Side-chain replacements in a minibinder against methionine-tRNA ligase

The target was a bacterial methionine-tRNA ligase, possibly a single domain of it.

Target sequence: MINFDEFQRVNLRVVKIIEAERVEDSDKLVKLIVDLGNEKRQIVAGIGKKYEPNQLINKEIVIIANLEPREIMGLESQGMLLAAKNQNNQPVLIVPDEEVSPGEKIS

Starting binder sequence: GRRLTAEERRLMRIARRAFRIWKRSRRPGELARLGLTLEQARRVYEAFKVYADFDLSPAQYPEFDAAVDEILAILRGR

Nothing was measured at the bench, so every structure and outcome below is a computed prediction.

Mutant 1. With the starting sequence as the baseline, G1E+F64D lowered predicted affinity for the target. In the binder, Gly1 had made a backbone hydrogen bond to the target's Glu68, and Phe64, in helix 4, had rested against the target's Arg70 and Ile72. The mutant could not be placed reliably. A new carboxylate near Glu68 may have been repelled, and aspartate would cover Ile72 poorly, but the two replacements were not tested apart.

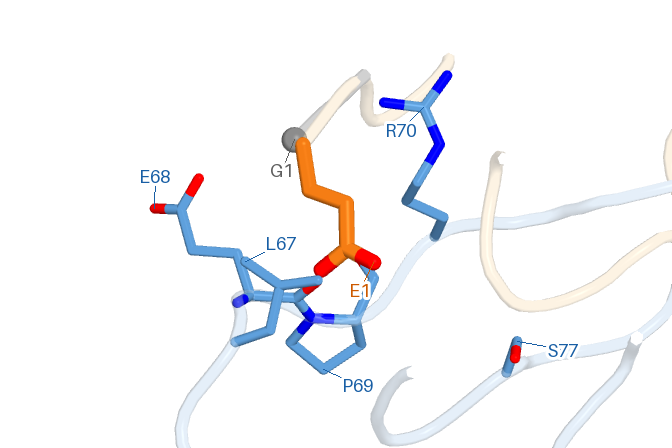
G1E overlaid on the parent's pose near target Glu68, Pro69 and Arg70, with the old side chain gray, the new one orange and target residues blue. Here and below, any dashes link polar atoms that lie close in one sampled model; the text goes by what most predictions agree on, which may be fewer bonds.

Mutant 2. Compared with the parent sequence, still the starting one, A52H+D55L was predicted to bind far more weakly. The binder's Ala52, in helix 3, had hydrogen-bonded through its backbone to target Ser26 and touched Met73. Its loop residue Asp55 had lain against target Gly46 and formed a salt bridge with Lys85. No dependable pose emerged. Histidine may have crowded a space suited to a methyl group, while leucine could not pair with lysine.

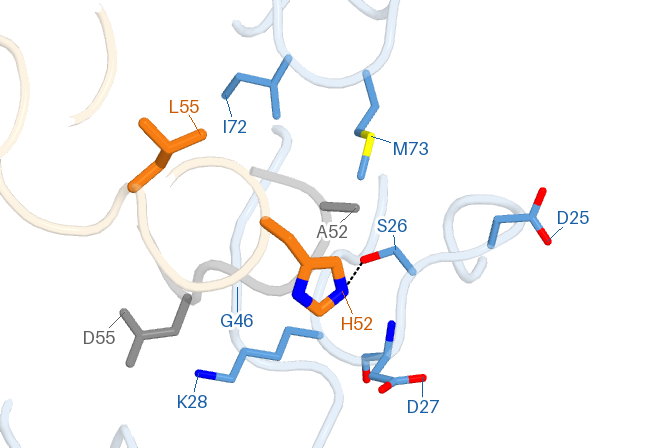
A52H+D55L with target Ser26, Lys28, Gly46 and Met73.

Mutant 3. The computed verdict on R20M+Y61N was reduced binding. Arg20, in the binder's helix 1, had formed salt bridges with target Glu24 and Asp25, and Tyr61, in helix 4, had leaned on target Arg70 and Met80. The mutant's position was uncertain. Either the lost positive charge or the lost aromatic surface could have been responsible.

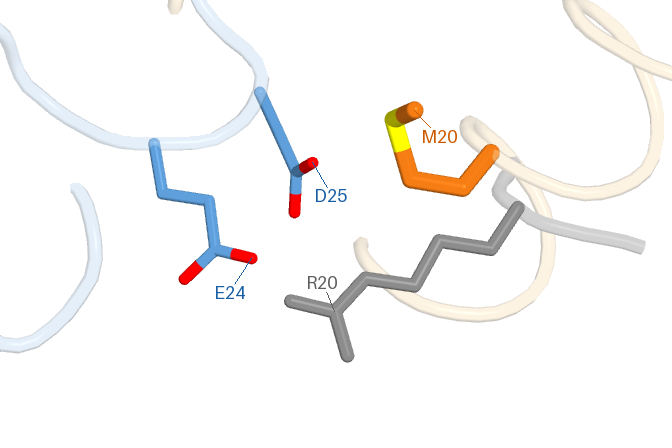
R20M beside target Glu24 and Asp25.

Mutant 4. Under D53Y, predicted affinity for the target dropped sharply. The binder's Asp53, in helix 3, had hydrogen-bonded to the backbone of target Asp27, touched Lys28 and bonded to it through its own backbone. Tyrosine removed a like-charge pairing with Asp27, yet gave no trustworthy pose. The inference was that a small acidic side chain suited this loop better than a bulky ring.

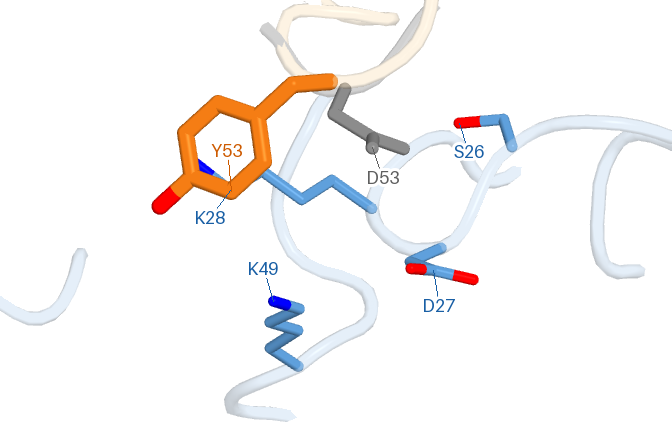
D53Y overlaid on the parent's pose near target Ser26, Asp27 and Lys28.

Mutant 5. Our model suggested that F54K hindered recognition of the target. The binder's loop residue Phe54 had only grazed target Lys28, Leu29 and Gly46, so its contacts explained little, and the mutant did not settle into a clear pose. Lysine may have been repelled by Lys28, or the ring may have supported the binder's own loop.

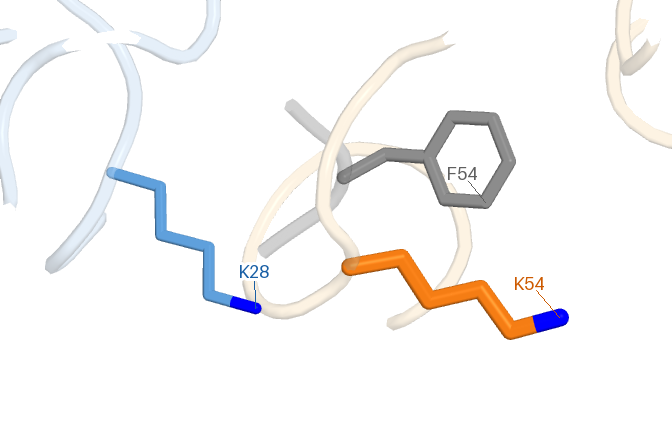
F54K beside target Lys28.

Mutant 6. Relative to the parent sequence, R3M raised predicted affinity for the target. Arg3, in the binder's N-terminal loop, had made no lasting contact, whereas Met3 lay across target Pro69, Arg70, Glu71 and Glu76. Its neighbors engaged too: binder Arg2 formed a backbone-to-backbone hydrogen bond with target Glu71, and binder Leu4 touched that residue and hydrogen-bonded to it through its backbone. Binder Asp53 lost its hydrogen bonds to target Asp27 and Lys28. A flexible, uncharged side chain apparently rested on the nonpolar parts of these charged residues and held the N-terminus along the target's strand. This mutant became the parent sequence.

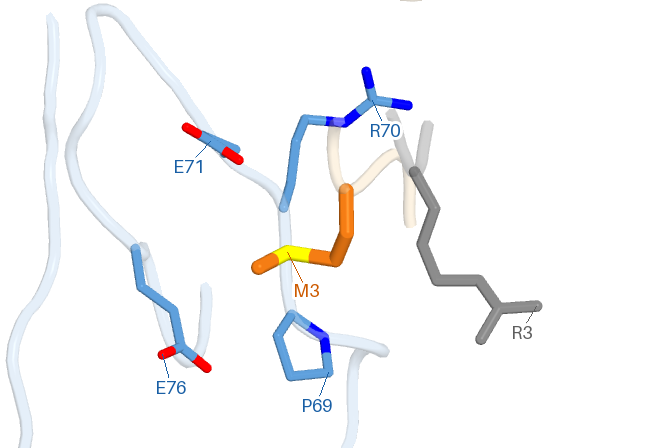
R3M with target Pro69, Arg70, Glu71 and Glu76.

Mutant 7. Set against the new parent, F48Y+L56G was roughly equivalent in predicted binding. Tyr48, in the binder's helix 3, touched target Met73 as phenylalanine had. Binder Leu56 had been seated on target Ala45, Ile47 and Leu81, while glycine only brushed Gly46 and Met80. Backbone hydrogen bonds appeared from binder Asp53 to target Lys28 and from binder Asp55 to target Gly46. Meanwhile, the binder lost the Arg16 hydrogen bond to target Met73, the Arg20 packing against Asp25 and the Asp55 salt bridge with Lys28. Gains and losses may have cancelled, and the parent was retained.

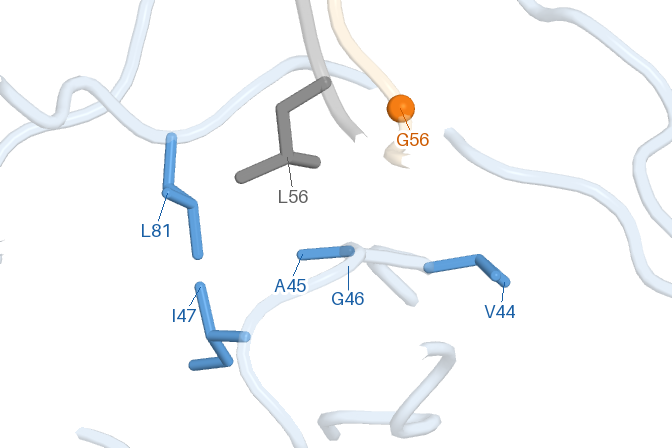
L56G near target Ala45, Gly46, Ile47 and Leu81.

Mutant 8. For R20K+Y51R, the prediction was greatly reduced binding. Binder Arg20 had paired with target Glu24 and Asp25, and Tyr51, in helix 3, had pressed on target Met73 and hydrogen-bonded to its backbone. No reliable pose was found. Lysine kept the charge but lacked arginine's broad hydrogen-bonding head, and Arg51 put a charge where a ring had met methionine. Their shares in the loss remained unknown.

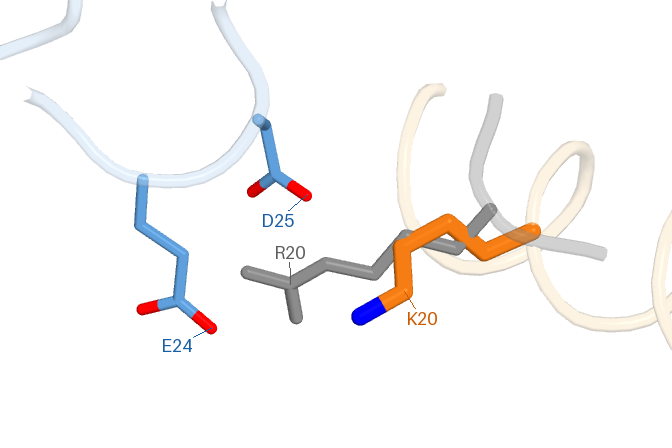
R20K overlaid on the parent's pose near target Glu24 and Asp25.

Mutant 9. With R16M, modelled affinity went down steeply. Arg16, in the binder's helix 1, had formed a salt bridge with target Asp25 and hydrogen bonds to the backbones of Glu24 and Met73, bridging two target loops. Methionine offered length without charge or hydrogen-bond donors, and the complex became ill defined. This single replacement pointed to the guanidinium group as an anchor.

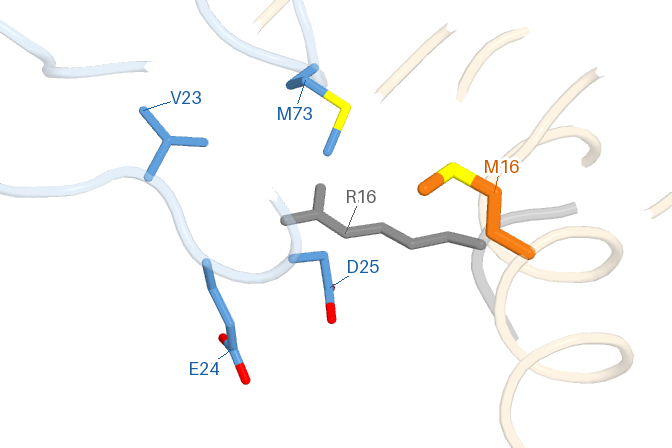
R16M overlaid on the parent's pose near target Glu24, Asp25 and Met73.

Mutant 10. The model indicated that R9K+R16L+R20K+L56H severely impaired recognition. The binder's helix 1 arginines had all formed salt bridges: Arg9 with target Glu71, Arg16 with Asp25, and Arg20 with Glu24 and Asp25. Binder Leu56 had met nonpolar target Ala45, Ile47 and Leu81. The mutant lacked a credible pose. Given mutant 9, losing Arg16 might have sufficed, so the other replacements could not be judged.

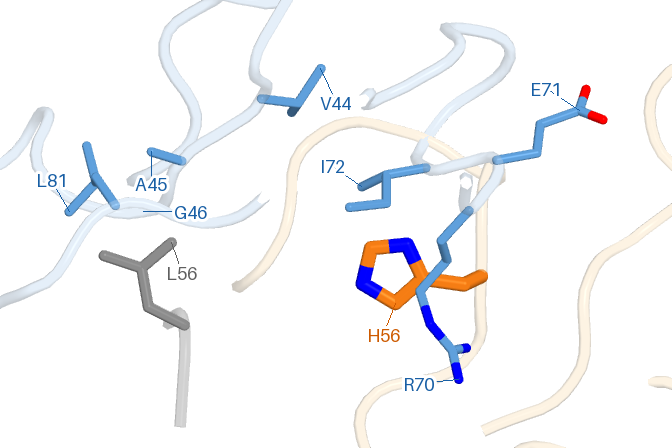
L56H overlaid on the parent's pose near target Val44, Ala45 and Leu81.

Mutant 11. Taking the parent as the baseline, L4N+F19K lowered predicted affinity by a wide margin. Binder Leu4 had rested on target Glu71 and bonded to it through its backbone, while Phe19, in helix 1, had only skimmed target Asp25. The mutant's placement was unresolved. Polar side chains might have loosened the N-terminal segment or the binder's fold, but the contacts did not establish a cause.

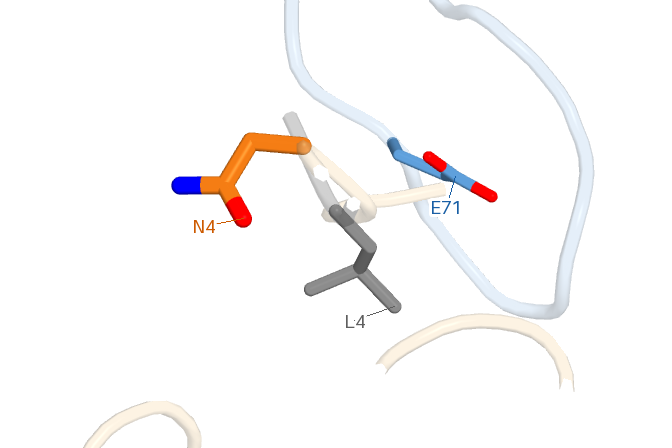
L4N overlaid on the parent's pose beside target Glu71.

Mutant 12. M3T+R9K+R20Q+D55Q came out far weaker than the parent in the prediction, with no convincing pose. Threonine was probably too short to span the target surface from Pro69 to Glu76 that binder Met3 had covered. The glutamines removed the charges that had paired binder Arg20 with target Glu24 and Asp25, and binder Asp55 with target Lys28 and Lys85. Lysine at binder position 9 kept its charge but might have met target Glu71 differently. No one replacement could be singled out.

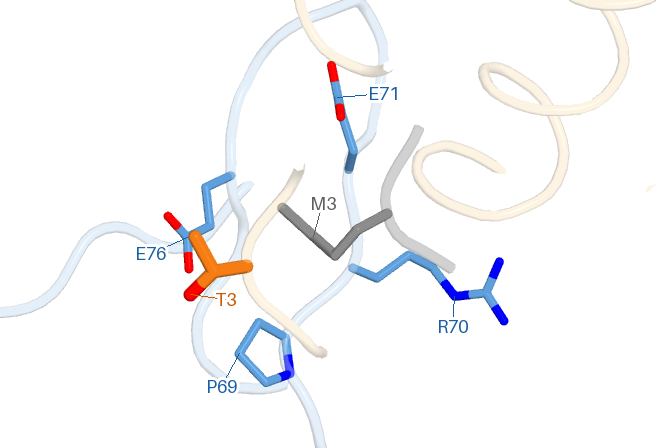
M3T overlaid on the parent's pose near target Pro69, Arg70, Glu71 and Glu76.

Mutant 13. The modelled verdict on Q60N+V68L was improved binding. Both positions lay in the binder's helix 4, and neither touched the target consistently before or after, so the contacts did not explain the gain. An indirect effect on helix packing was possible. Both replacements were carried into the parent sequence.

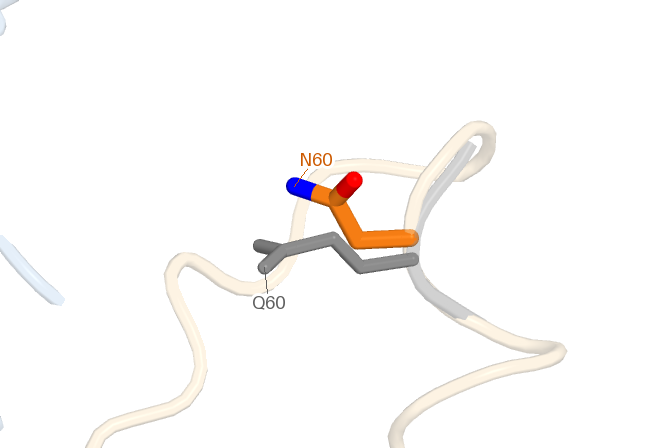
Q60N, with no target residue close enough to be drawn.

Mutant 14. Under R16Q+F64Y, predicted affinity went down. Binder Gln16 touched and hydrogen-bonded to target Asp25, but lacked arginine's salt bridge and its bonds to the Glu24 and Met73 backbones. Binder Tyr64 kept phenylalanine's contact with target Ile72 and added Arg70, while binder Asp53 no longer rested on target Lys28. In keeping with mutant 9, the loss of Arg16 was the likelier cause, and the parent stayed unchanged.

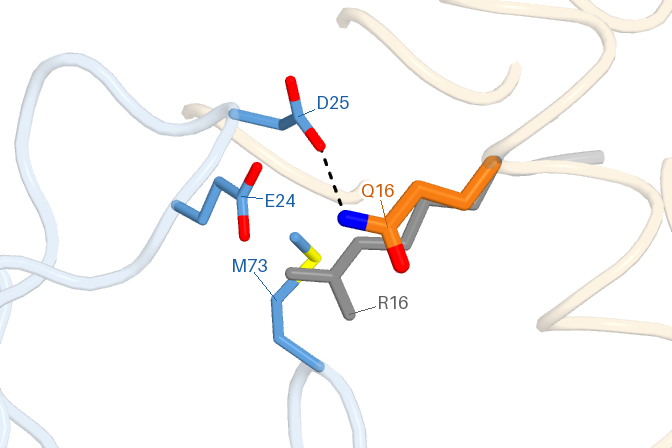
R16Q with target Glu24, Asp25 and Met73.

Mutant 15. Our model suggested that L56G+E63K+F64Y+G77S enhanced recognition. Binder Tyr64 hydrogen-bonded to the backbone of target Met73, which a phenylalanine side chain could not do, in place of packing on Ile72. Binder Gly56 gave up leucine's contact with target Ala45 and only skirted Leu29 and Gly46. Positions 63 and 77, in helix 4, remained without steady target contacts.

Elsewhere, binder Gly1 gained a backbone-to-backbone bond with target Pro69, and binder Asp53 a salt bridge with target Lys28. Binder Met3 left Pro69, Arg20 stopped packing on Asp25, and Tyr51 lost its hydrogen bond to Met73. L56G and F64Y had each appeared in a mutant that brought no gain, so credit belonged to the combination, which became the parent sequence.

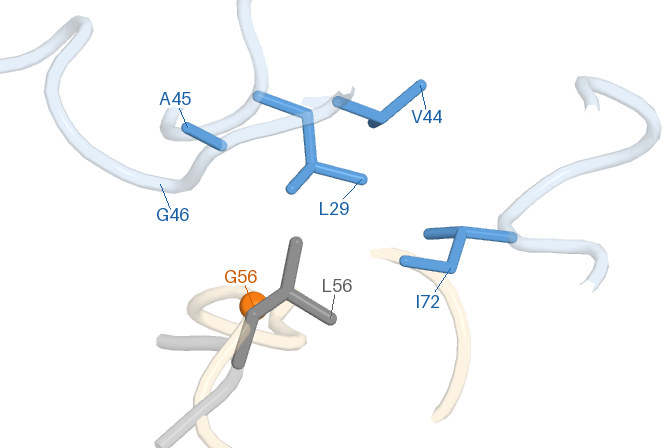
L56G near target Leu29, Ala45 and Gly46.

Mutant 16. Against that parent, M3R+V44I+F48Y+L75M greatly lowered predicted affinity. Binder Met3 had covered target Arg70, Glu71 and Glu76, whereas arginine scarcely reached the glutamates. The backbone bonds from binder Gly1 to target Glu68 and Pro69, and from binder Arg2 to target Glu71, disappeared. Binder Tyr48 still touched target Met73, and positions 44 and 75 had no steady target contact in either form. Reversal of the replacement from mutant 6 was the most plausible cause, although it was not isolated here.

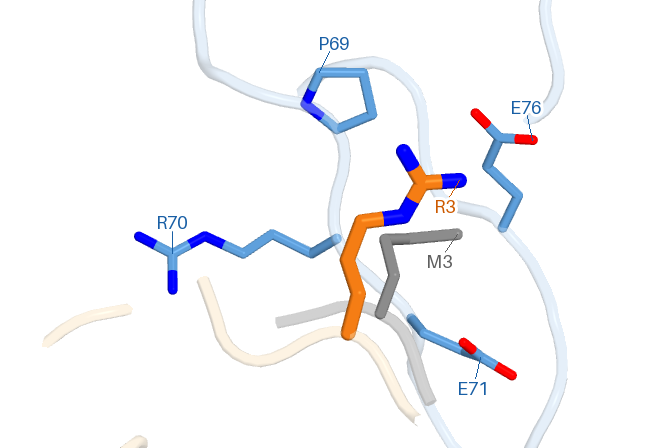
M3R with target Pro69, Arg70, Glu71 and Glu76.

The best design was mutant 15, which carried R3M+L56G+Q60N+E63K+F64Y+V68L+G77S. It was predicted to bind far better than the starting sequence, with a confidently modelled interface.

Final binder sequence: GRMLTAEERRLMRIARRAFRIWKRSRRPGELARLGLTLEQARRVYEAFKVYADFDGSPANYPKYDAALDEILAILRSR

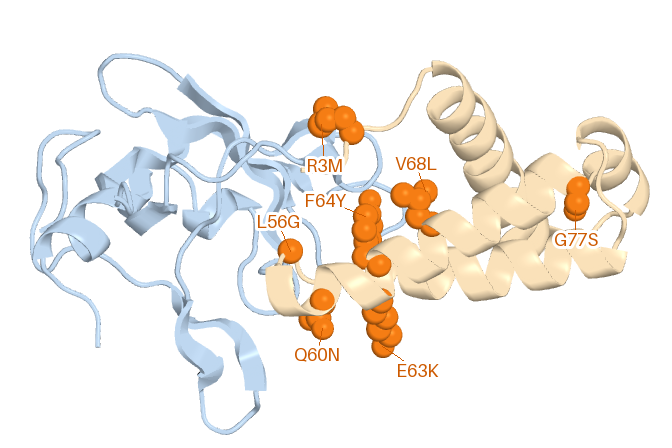
The whole final complex, with the target pale blue, the binder pale orange and side chains that differ from the start as orange spheres.

For this target, the predictions favored a binder N-terminus bonded through its backbone to target Glu68, Pro69 and Glu71, with methionine at position 3 and leucine retained at 4. They favored arginines along helix 1, facing the target's acidic residues: Arg9 at Glu71, Arg16 at Asp25, and Arg20 at Glu24 and Asp25. Of these, only Arg16 was tested alone.

Around target Met73, the preferred binder kept aromatic rings at 48 and 51 and a small Ala52, and added a hydrogen-bonding Tyr64. Binder Asp53 paired with target Lys28, Phe54 touched Ile72, and the Asp55 backbone met Gly46, while position 56 tolerated glycine. In helix 4, Pro58 rested on target Met80, and Tyr61 and Asp65 engaged target Arg70.

The clearest things to avoid, according to the predictions, were arginine at binder position 3, an uncharged side chain at 16, a bulky ring at 53 and lysine at 54. Replacing Arg9, Arg20, Tyr51, Ala52, Asp55 or Tyr61 also accompanied predicted losses, but only in combinations, so the case for keeping each was less certain.